The target is an SMI1 / KNR4 family protein from Streptomyces.

Target sequence: MQGRWRWEGDGADLADLSRLAEPFPDRGPDPKLLDDLLAQRPEEEDFDDIEDFDDAIEAWDERWEAVMFAPERTVGAIVISHLGCAQREWLIISGSNRGTIWSDCRVDDVDLAPLLDDDSAPVTFARWYTDWLEKAERTALSAL

Starting minibinder: MKKFRLDLPGVGVVEVNVEEDEGIQLADDVHIMSKKLKDEDGDDVYTVVVMVRNDDGTVTVFSVIEDKDGVSASEAVIPLN

This is the structural model for those sequences.
């Protein structure tokens, strides 16, 4: 890797680094839109032909993903931590939430949400960074 | 052992050895966090975050992820306060 950065793998289409100056959205998808879309999910028992069901469920999956993982949902942010199984943490660069860390468990149908500390306050980058350093320092001291 | 050789603007070449979850390499103004994980298929995922303190009170953050599909990277500058 030589002076050029790119993101491939899980969520590569979720980050748009050309749009880092655009404000990160304050809100997730409209809950009514999500409820309506869930109500439209095809059920196999409604189809005589399994190929018709497979086509319908695939079309529904595309609509669901277009809402849950719309690229505009993560403008103004970069991935700063990967937790495995497509779960991530985002550092917010632009918008009213700039400098906070957000949790991304959308693969488990949990919307993007601020990472919160024990007092239910949003975790800042400074706090996240300092906490990480203190934890790593304790681990290194224990190994001595 | 997975090694990353990163040529970072303003920093130069940084080599990172990712052994286990939560590796740390510290320098005066450069901190490195690294972690090895598994994806849902059991394949390795490596993450490396390099944080560089700048003279103006900001931190330049380089985030690198390598998984079975390739290497991804991002860069941003954020205030520390």
């Amino acid at each position: 890797m030589q002076g050029r950065w790119r993101w491939e793998g899980d969520g590569a289409d979720l980050a748009d680094l050309s749009r880092l100056a655009e404000p990160f959205p304050d809100r997730g998808p409209d809950p009514k839109l999500l409820d309506d879309l869930l109500a439209q999910r095809p059920e196999e028992e409604d189809f005589d032909d399994i190929e018709d069901f497979d086509d319908a469920i695939e079309a529904w999956d595309e609509r669901w993903e277009a809402v849950m993982f719309a690229p505009e949902r993560t403008v103004g942010a970069i991935v700063i931590s990967h937790l495995g199984c497509a779960q991530r943490e985002w550092l917010i660069i632009s918008g009213s939430n700039r400098g906070t860390i957000w949790s991304d468990c959308r693969v488990d149908d949990v919307d993007l949400a601020p990472l919160l500390d024990d007092d239910s306050a949003p975790v800042t980058f400074a706090r996240w960074y300092t906490d990480w350093l203190e934890k790593a320092e304790r681990t290194a001291l224990s190994a001595l | 052992m997975k090694k990353f050789r990163l040529d970072l603007p303003g920093v130069g070449v940084v080599e990172v050895n990712v052994e286990e979850d939560e590796g740390i390499q510290l320098a005066d103004d450069v901190h490195i966090m690294s972690k090895k994980l598994k994806d849902e298929d059991g394949d390795d995922v490596y993450t490396v975050v390099v944080m560089v303190r700048n003279d103006d009170g900001t931190v330049t953050v380089f985030s690198v992820i390598e998984d079975k599909d390739g290497v991804s990277a991002s860069e941003a500058v954020i205030p520390l306060n």

Every structure and outcome here comes from a computer prediction, not from a laboratory measurement.

## Trial 1: position 74

Q: What does p.Ser74Ala do in the binder's seventh strand?

A: It is predicted to be helpful and becomes the reference. Like serine, alanine rests against target Leu17 and Ile78, and shedding a hydroxyl probably suits these nonpolar neighbours. The pose also shifts: binder Phe4 reaches target Trp7, and binder Arg5 forms a salt bridge and a backbone hydrogen bond with target Glu8, while contacts with target Gly9, Leu83 and Phe125 are lost.

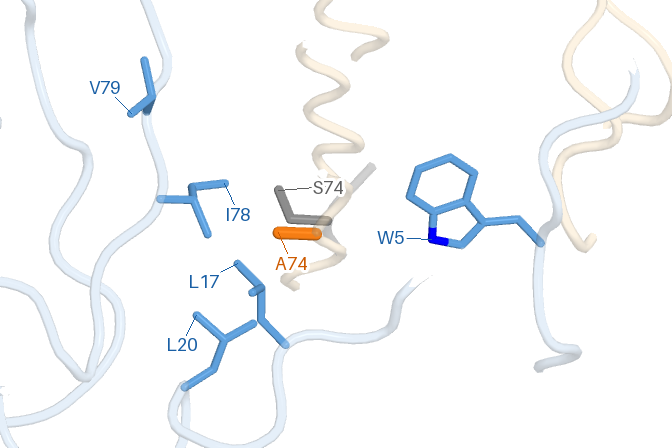
Binder p.Ser74Ala near target Leu17 and Ile78, with the old side chain gray, the new one orange and target residues blue. Each close-up shows one of several predicted models, with close polar atoms joined by dashes; some don't hold up in repeat predictions, and the text doesn't count them.

## Trial 2: positions 31 and 73

Q: How does p.His31Arg/p.Ala73Gly compare with the reference?

A: The pair is predicted to be harmful, leaving no reliable pose. Binder His31 had hydrogen-bonded to target Tyr129 and lain against Trp132 and Leu133, while binder Ala73 touched target Trp5. Arginine may fit poorly where a compact ring sat, and glycine may loosen the strand.

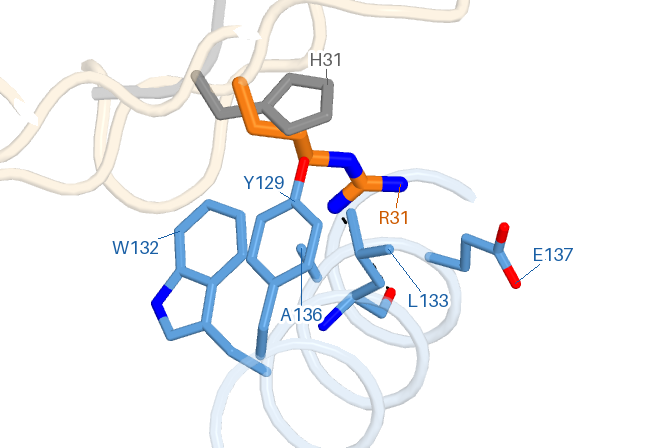
Binder p.His31Arg near target Tyr129, Trp132 and Leu133.

## Trial 3: positions 33 and 51

Q: What happens when p.Met33Gln/p.Met51Leu replaces methionines on neighbouring strands?

A: This is predicted to be very harmful, and the complex cannot be modelled with confidence. In the reference, binder Met33 covers target Trp128 and Trp132, and binder Met51 covers target Tyr129 and Trp132. A polar amide or a branched leucine may follow these aromatic rings less well than flexible methionine.

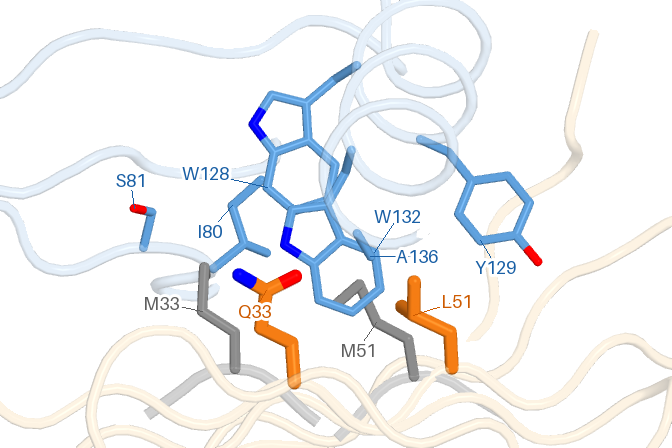
Binder p.Met33Gln/p.Met51Leu near target Trp128, Tyr129 and Trp132.

## Trial 4: positions 64 and 79

Q: How does the binder fare with p.Val64Leu/p.Pro79Asn in its sixth and seventh strands?

A: The prediction is strongly harmful, with no dependable placement. Binder Val64 had leaned on target Trp5, and binder Pro79 only grazed target Arg98 and Phe125. Leucine could crowd the tryptophan, or losing proline could relax a useful backbone shape.

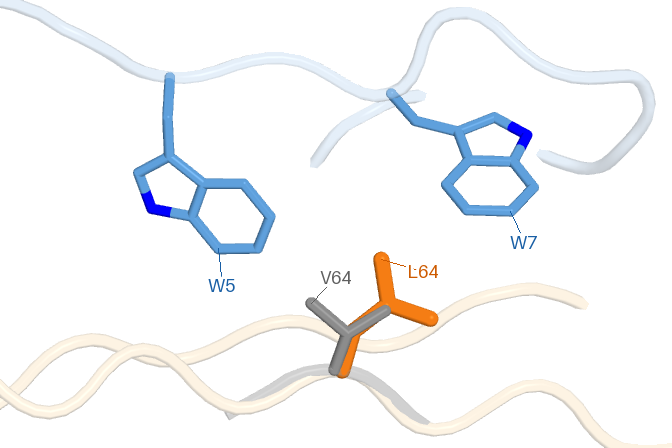
Binder p.Val64Leu, laid onto the earlier pose, near target Trp5 and Trp7.

## Trial 5: positions 32 and 74

Q: Each mutation in p.Ile32Val/p.Ala74Gly removes one carbon. What follows?

A: Together they are predicted to be harmful, and the pose becomes uncertain. Binder Ile32 only brushes target Trp132, whereas binder Ala74 sits against target Leu17 and Ile78. Losing that methyl group is a plausible cause, though glycine is not tested alone.

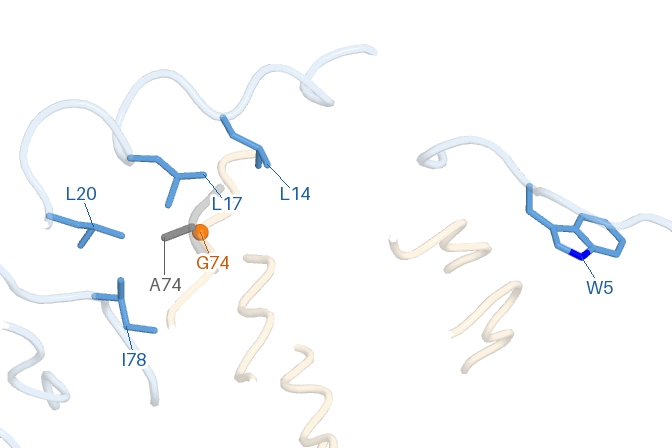
Binder p.Ala74Gly near target Leu17, Leu20 and Ile78.

## Trial 6: positions 4 and 74

Q: What is the effect of p.Phe4Asn/p.Ala74Ser?

A: A very harmful effect is predicted, without a trustworthy pose. Serine undoes trial 1, returning a hydroxyl beside target Leu17 and Ile78. Asparagine removes the binder ring that met target Trp7 and might also weaken the binder's own fold.

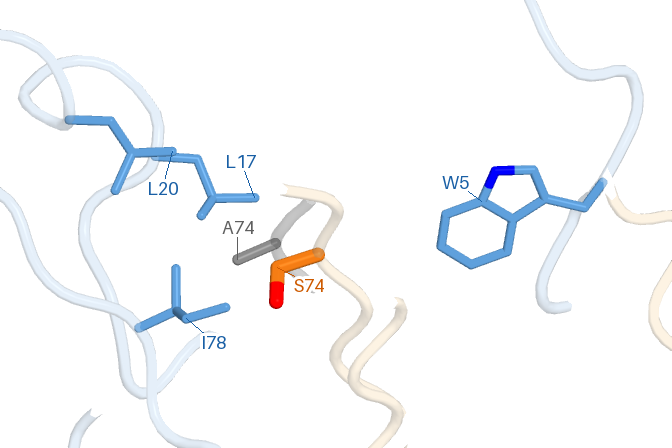
Binder p.Ala74Ser near target Leu17 and Ile78.

## Trial 7: positions 23 and 78

Q: How does p.Gly23Asp/p.Ile78Val play out in the third and seventh strands?

A: It is predicted to be highly harmful, and no convincing complex emerges. Binder Ile78 had nestled among target Leu91, Arg98 and Phe125, a space valine may underfill. Binder Gly23 has no consistent target contact, so any harm from aspartate may act through the fold.

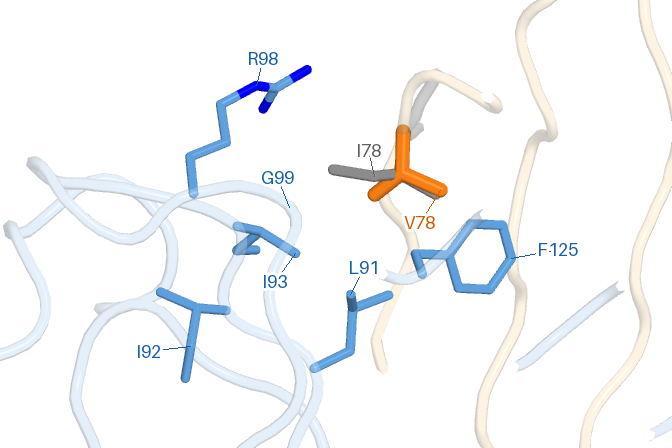
Binder p.Ile78Val near target Leu91, Arg98 and Phe125.

## Trial 8: positions 77 and 81

Q: What does p.Val77Phe/p.Asn81Met do at the binder's C-terminal end?

A: These mutations are predicted to be very harmful, leaving the placement unresolved. Binder Val77 had hydrogen-bonded through its backbone to target Arg98, and binder Asn81 scarcely met target Ala126. Neither old side chain contributes much contact, so the interface offers little explanation.

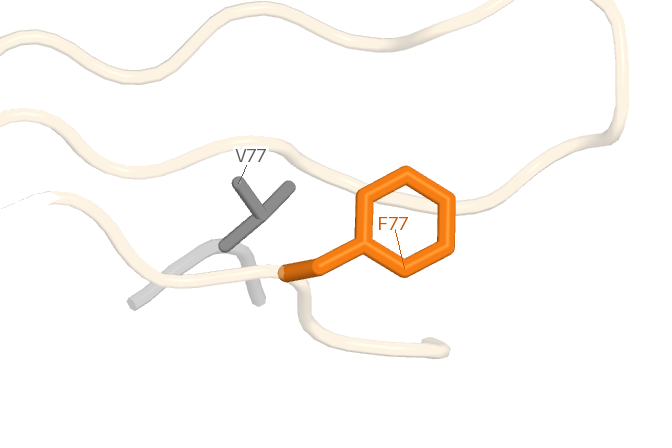
Binder p.Val77Phe, with no target residue close enough to be drawn.

## Trial 9: positions 31 and 32

Q: With p.His31Phe/p.Ile32Phe, the fourth strand gains adjacent phenylalanines. What results?

A: The result is predicted to be strongly harmful, with no reliable pose. Phenylalanine keeps a ring but cannot make binder His31's hydrogen bond to target Tyr129. Extra bulk at binder position 32, which only skimmed target Trp132, could also disturb the strand.

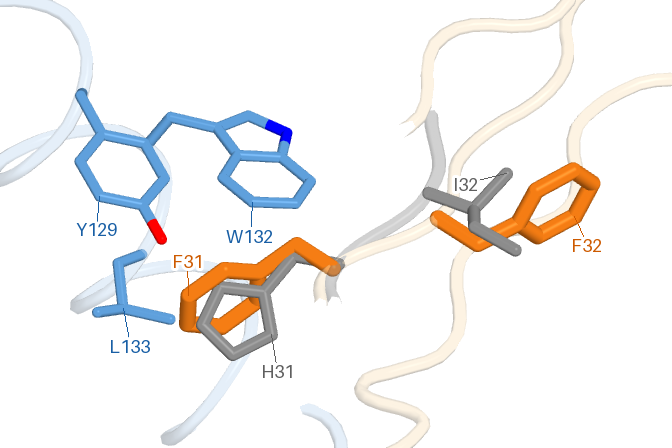
Binder p.His31Phe/p.Ile32Phe, laid onto the earlier pose, near target Tyr129, Trp132 and Leu133.

## Trial 10: positions 35 and 59

Q: Where does p.Lys35Tyr/p.Val59Met leave the design?

A: It falls far behind: the pair is predicted to be very harmful and cannot be placed confidently. Binder Lys35 had hydrogen-bonded to target Ser81 and the backbone of His82, which a rigid tyrosine may be unable to copy. Binder Val59 fitted against target Phe125 and Tyr129, where methionine may be too long.

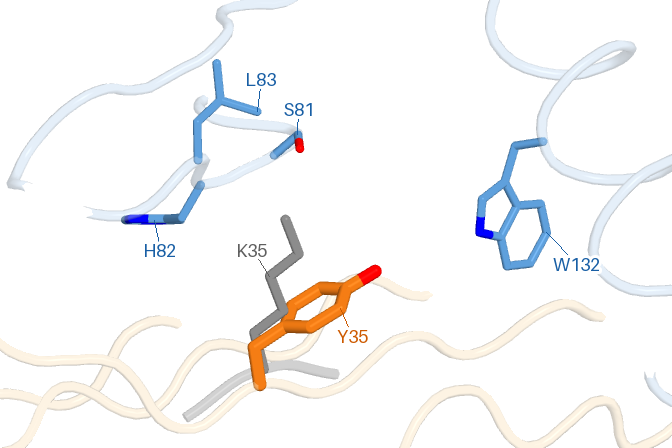
Binder p.Lys35Tyr, laid onto the earlier pose, near target Ser81 and His82.

## Trial 11: positions 31 and 33

Q: What comes of p.His31Phe/p.Met33Ala in the fourth strand?

A: The prediction is severely harmful, with no settled pose. Phenylalanine again cannot hydrogen-bond to target Tyr129, and alanine is probably too short to cover target Trp128 and Trp132 as methionine did. Every replacement of binder His31 has lost, but always alongside another mutation.

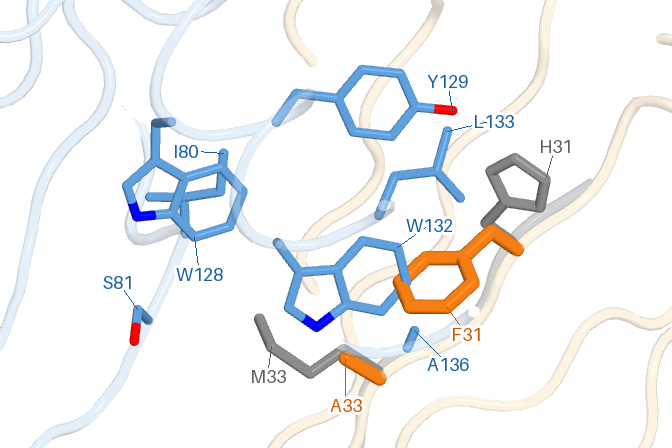
Binder p.His31Phe/p.Met33Ala, laid onto the earlier pose, near target Trp128, Tyr129 and Trp132.

## Trial 12: positions 7 and 32

Q: How does the chemically conservative pair p.Asp7Glu/p.Ile32Val perform?

A: It is predicted to be harmful, and the pose is doubtful. Binder Asp7 had formed a salt bridge with target Arg6, close to the like-charged target Glu8, so a longer acid might upset that balance. Valine at binder position 32, at the fringe of target Trp132, also lost in trial 5 and could share the blame.

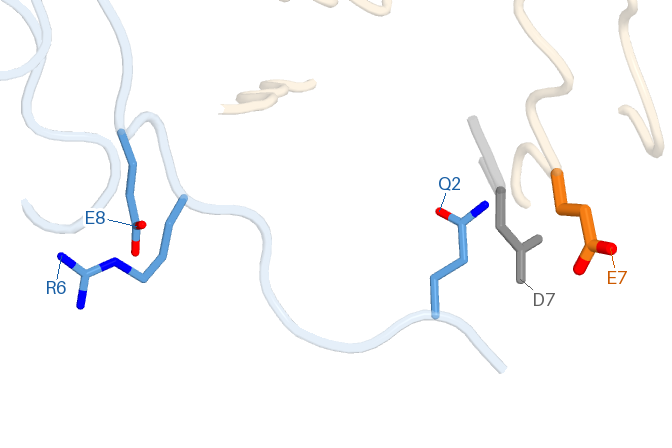
Binder p.Asp7Glu near target Arg6 and Glu8.

## Trial 13: positions 24 and 74

Q: One side chain shrinks and another grows in p.Ile24Ala/p.Ala74Val. What is the net effect?

A: On balance it is predicted to be harmful. Binder Ile24 had covered target Trp132 and Ala136, but alanine hardly reaches Trp132. Binder Val74 still meets target Leu17 and Ile78. The pose shifts, bringing binder Met51 onto target Phe125 while parting binder Phe4 and Arg5 from target Trp7 and Glu8. Reduced cover of the target helix may contribute to the loss.

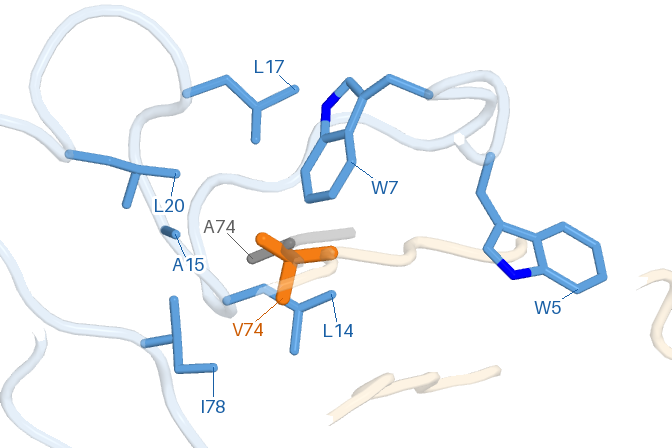
Binder p.Ala74Val near target Leu17, Leu20 and Ile78.

## Trial 14: positions 47 and 49

Q: What does p.Thr47Asn/p.Val49Leu do in the fifth strand?

A: The pair is predicted to be helpful and becomes the reference. Binder Thr47 simply touched target His82, whereas asparagine also meets Ser81 and hydrogen-bonds to the His82 backbone. Binder Leu49 keeps valine's contact with target Ile80 and extends to Trp128. Both plausibly benefit from longer reach. Binder Ser72 now meets target Trp7, while the contacts gained by binder Phe4 and Arg5 in trial 1 disappear, suggesting they are dispensable.

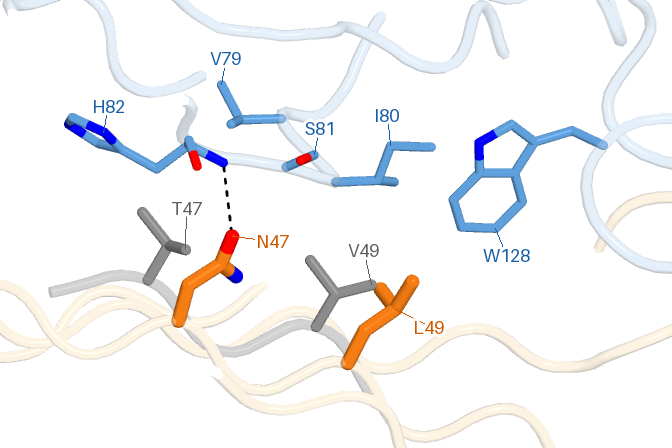
Binder p.Thr47Asn/p.Val49Leu near target Ile80, Ser81, His82 and Trp128.

## Trial 15: positions 47 and 73

Q: How does p.Asn47Thr/p.Ala73Lys measure up to the new reference?

A: This combination is predicted to be harmful. Binder Thr47 only grazes target His82, giving up asparagine's hydrogen bond and its contact with target Ser81. Binder Lys73, like alanine, merely brushes target Arg6 and Leu17, and binder Arg53 leaves target Tyr129. The reversal at position 47 looks the likelier cause.

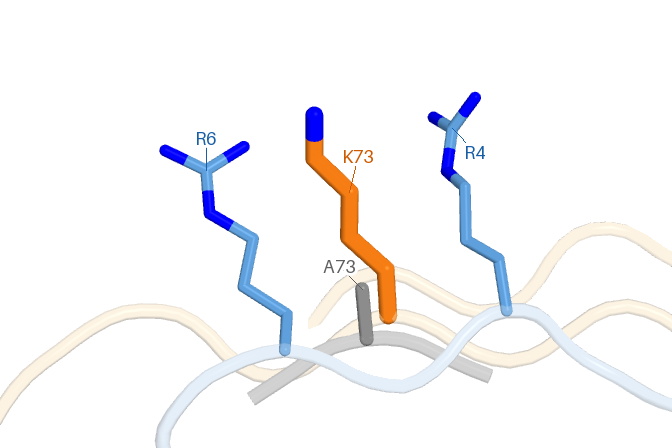
Binder p.Ala73Lys near target Arg4 and Arg6.

## Trial 16: positions 71 and 77

Q: What changes when p.Val71His/p.Val77Ile enters the seventh strand?

A: A harmful change is predicted. Binder Val71 skimmed target Arg6, Trp7 and Glu8, and histidine skims Trp7 and Gly9. Binder Ile77 keeps the backbone hydrogen bond to target Arg98. These local contacts explain little, but farther away binder Asn47 loses its hydrogen bond to target His82, which may matter.

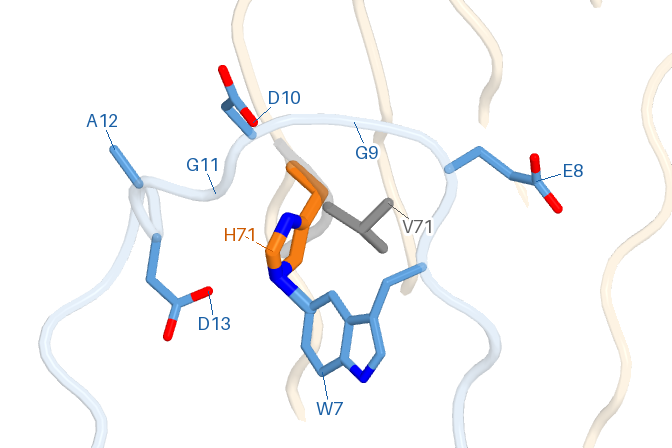
Binder p.Val71His near target Trp7, Glu8 and Gly9.

## Trial 17: positions 33 and 37

Q: What is the outcome of p.Met33Lys/p.Leu37Val in the fourth strand?

A: It is predicted to be helpful, so both mutations join the reference. Binder Lys33 lies on target Trp128 and Trp132 as methionine did. Its long hydrocarbon stem may cover the rings better than the glutamine or alanine tried earlier, and its charge can interact favourably with tryptophan. Binder Val37 keeps leucine's contact with target His82 and adds Gly84. Binder Lys38 also gains a backbone hydrogen bond with target Cys85, and binder Pro9 meets target Trp5. Neither mutation can be credited alone.

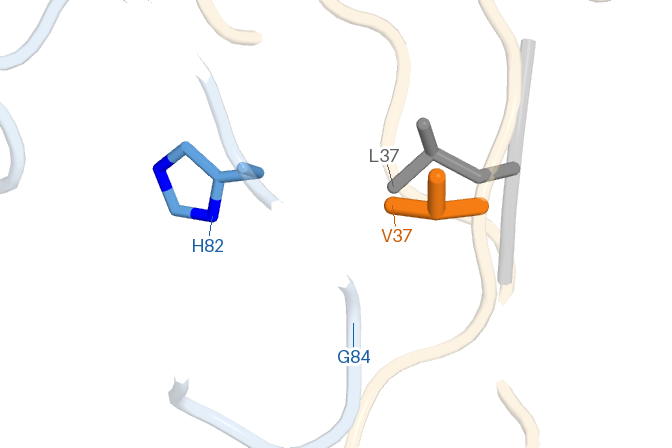
Binder p.Leu37Val near target His82 and Gly84.

## Trial 18: positions 13 and 73

Q: How does p.Val13Ile/p.Ala73Lys, in the second and seventh strands, turn out?

A: The pair is predicted to be helpful and is carried forward as the reference. The contacts do not explain why. Binder position 13 has no consistent target contact with either residue, and binder Lys73 only brushes target Trp5, Arg6 and Leu17, where alanine rested on Trp5. Binder Lys35, Val37 and Lys38 even lose links to target His82, Gly84 and Cys85, respectively. Lysine's presence in both this gain and trial 15's loss suggests that context matters.

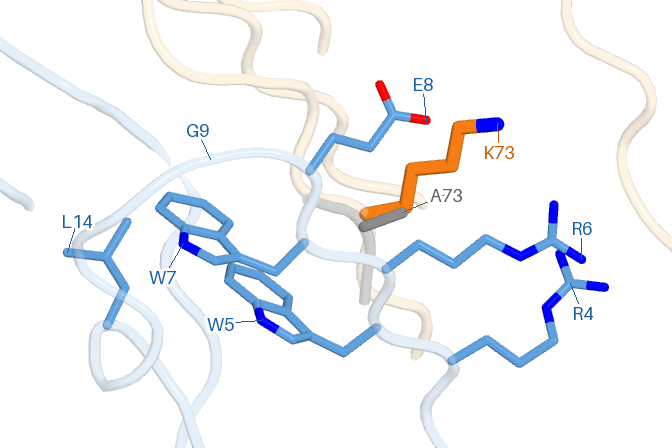
Binder p.Ala73Lys near target Arg4, Trp5 and Arg6.

## Trial 19: positions 53 and 75

Q: What happens with p.Arg53Ala/p.Glu75Arg in the fifth and seventh strands?

A: It is predicted to be harmful. Binder Arg53 had lain against target Tyr129, which alanine scarcely reaches. Binder Glu75 only skimmed target Gly3, Arg4 and Leu20, while arginine settles on Trp5. The links to target His82, Gly84 and Cys85 return, but binder Ile24 leaves target Trp132 and Ala136, and binder Leu26 leaves target Leu133. Covering that helix seems to count for more.

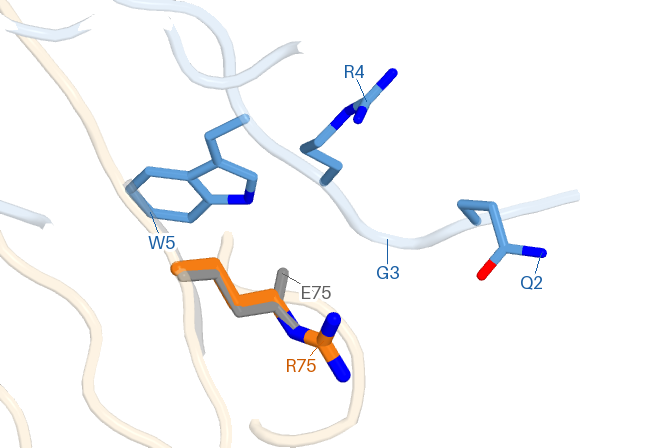
Binder p.Glu75Arg near target Gly3, Arg4 and Trp5.

## What the target wants

The best design is the reference from trial 18, carrying p.Val13Ile/p.Met33Lys/p.Leu37Val/p.Thr47Asn/p.Val49Leu/p.Ala73Lys/p.Ser74Ala. It is predicted to be far better than the start, with a confidently modelled interface.

Final minibinder: MKKFRLDLPGVGIVEVNVEEDEGIQLADDVHIKSKKVKDEDGDDVYNVLVMVRNDDGTVTVFSVIEDKDGVSKAEAVIPLN

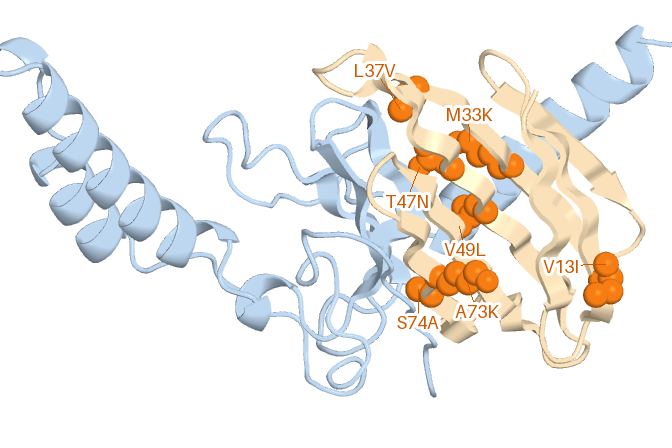
The whole final complex, with the target pale blue, the binder pale orange and side chains that differ from the start as orange spheres.

The predictions favor broad cover of the target helix bearing Phe125, Trp128, Tyr129, Trp132 and Leu133. Binder Ile24, Leu26, Leu49, Met51, Val59, Val61, Ile78 and Leu80 supply nonpolar surface, joined by the long side chains of Lys33 and Arg53. Binder His31 offers both a ring and a hydrogen bond to target Tyr129.

Along target Val79 to Leu83, they favor polar groups that reach the backbone: binder Asn47 to target His82, and binder Ser63 to target Val79. Nonpolar binder Val37, Val45 and Ile65 flank these bonds. The binder's seventh strand is best served by alanines at 74, against target Leu17 and Ile78, and at 76, against target Ile93, with the Val77 backbone bonded to target Arg98.

They discourage shortening side chains that face the helix, replacing binder His31 or Lys35, and putting serine, glycine or valine at binder position 74. Only alanine over serine at 74 is tested in isolation, so the other preferences are inferences from paired mutations and modelled contacts.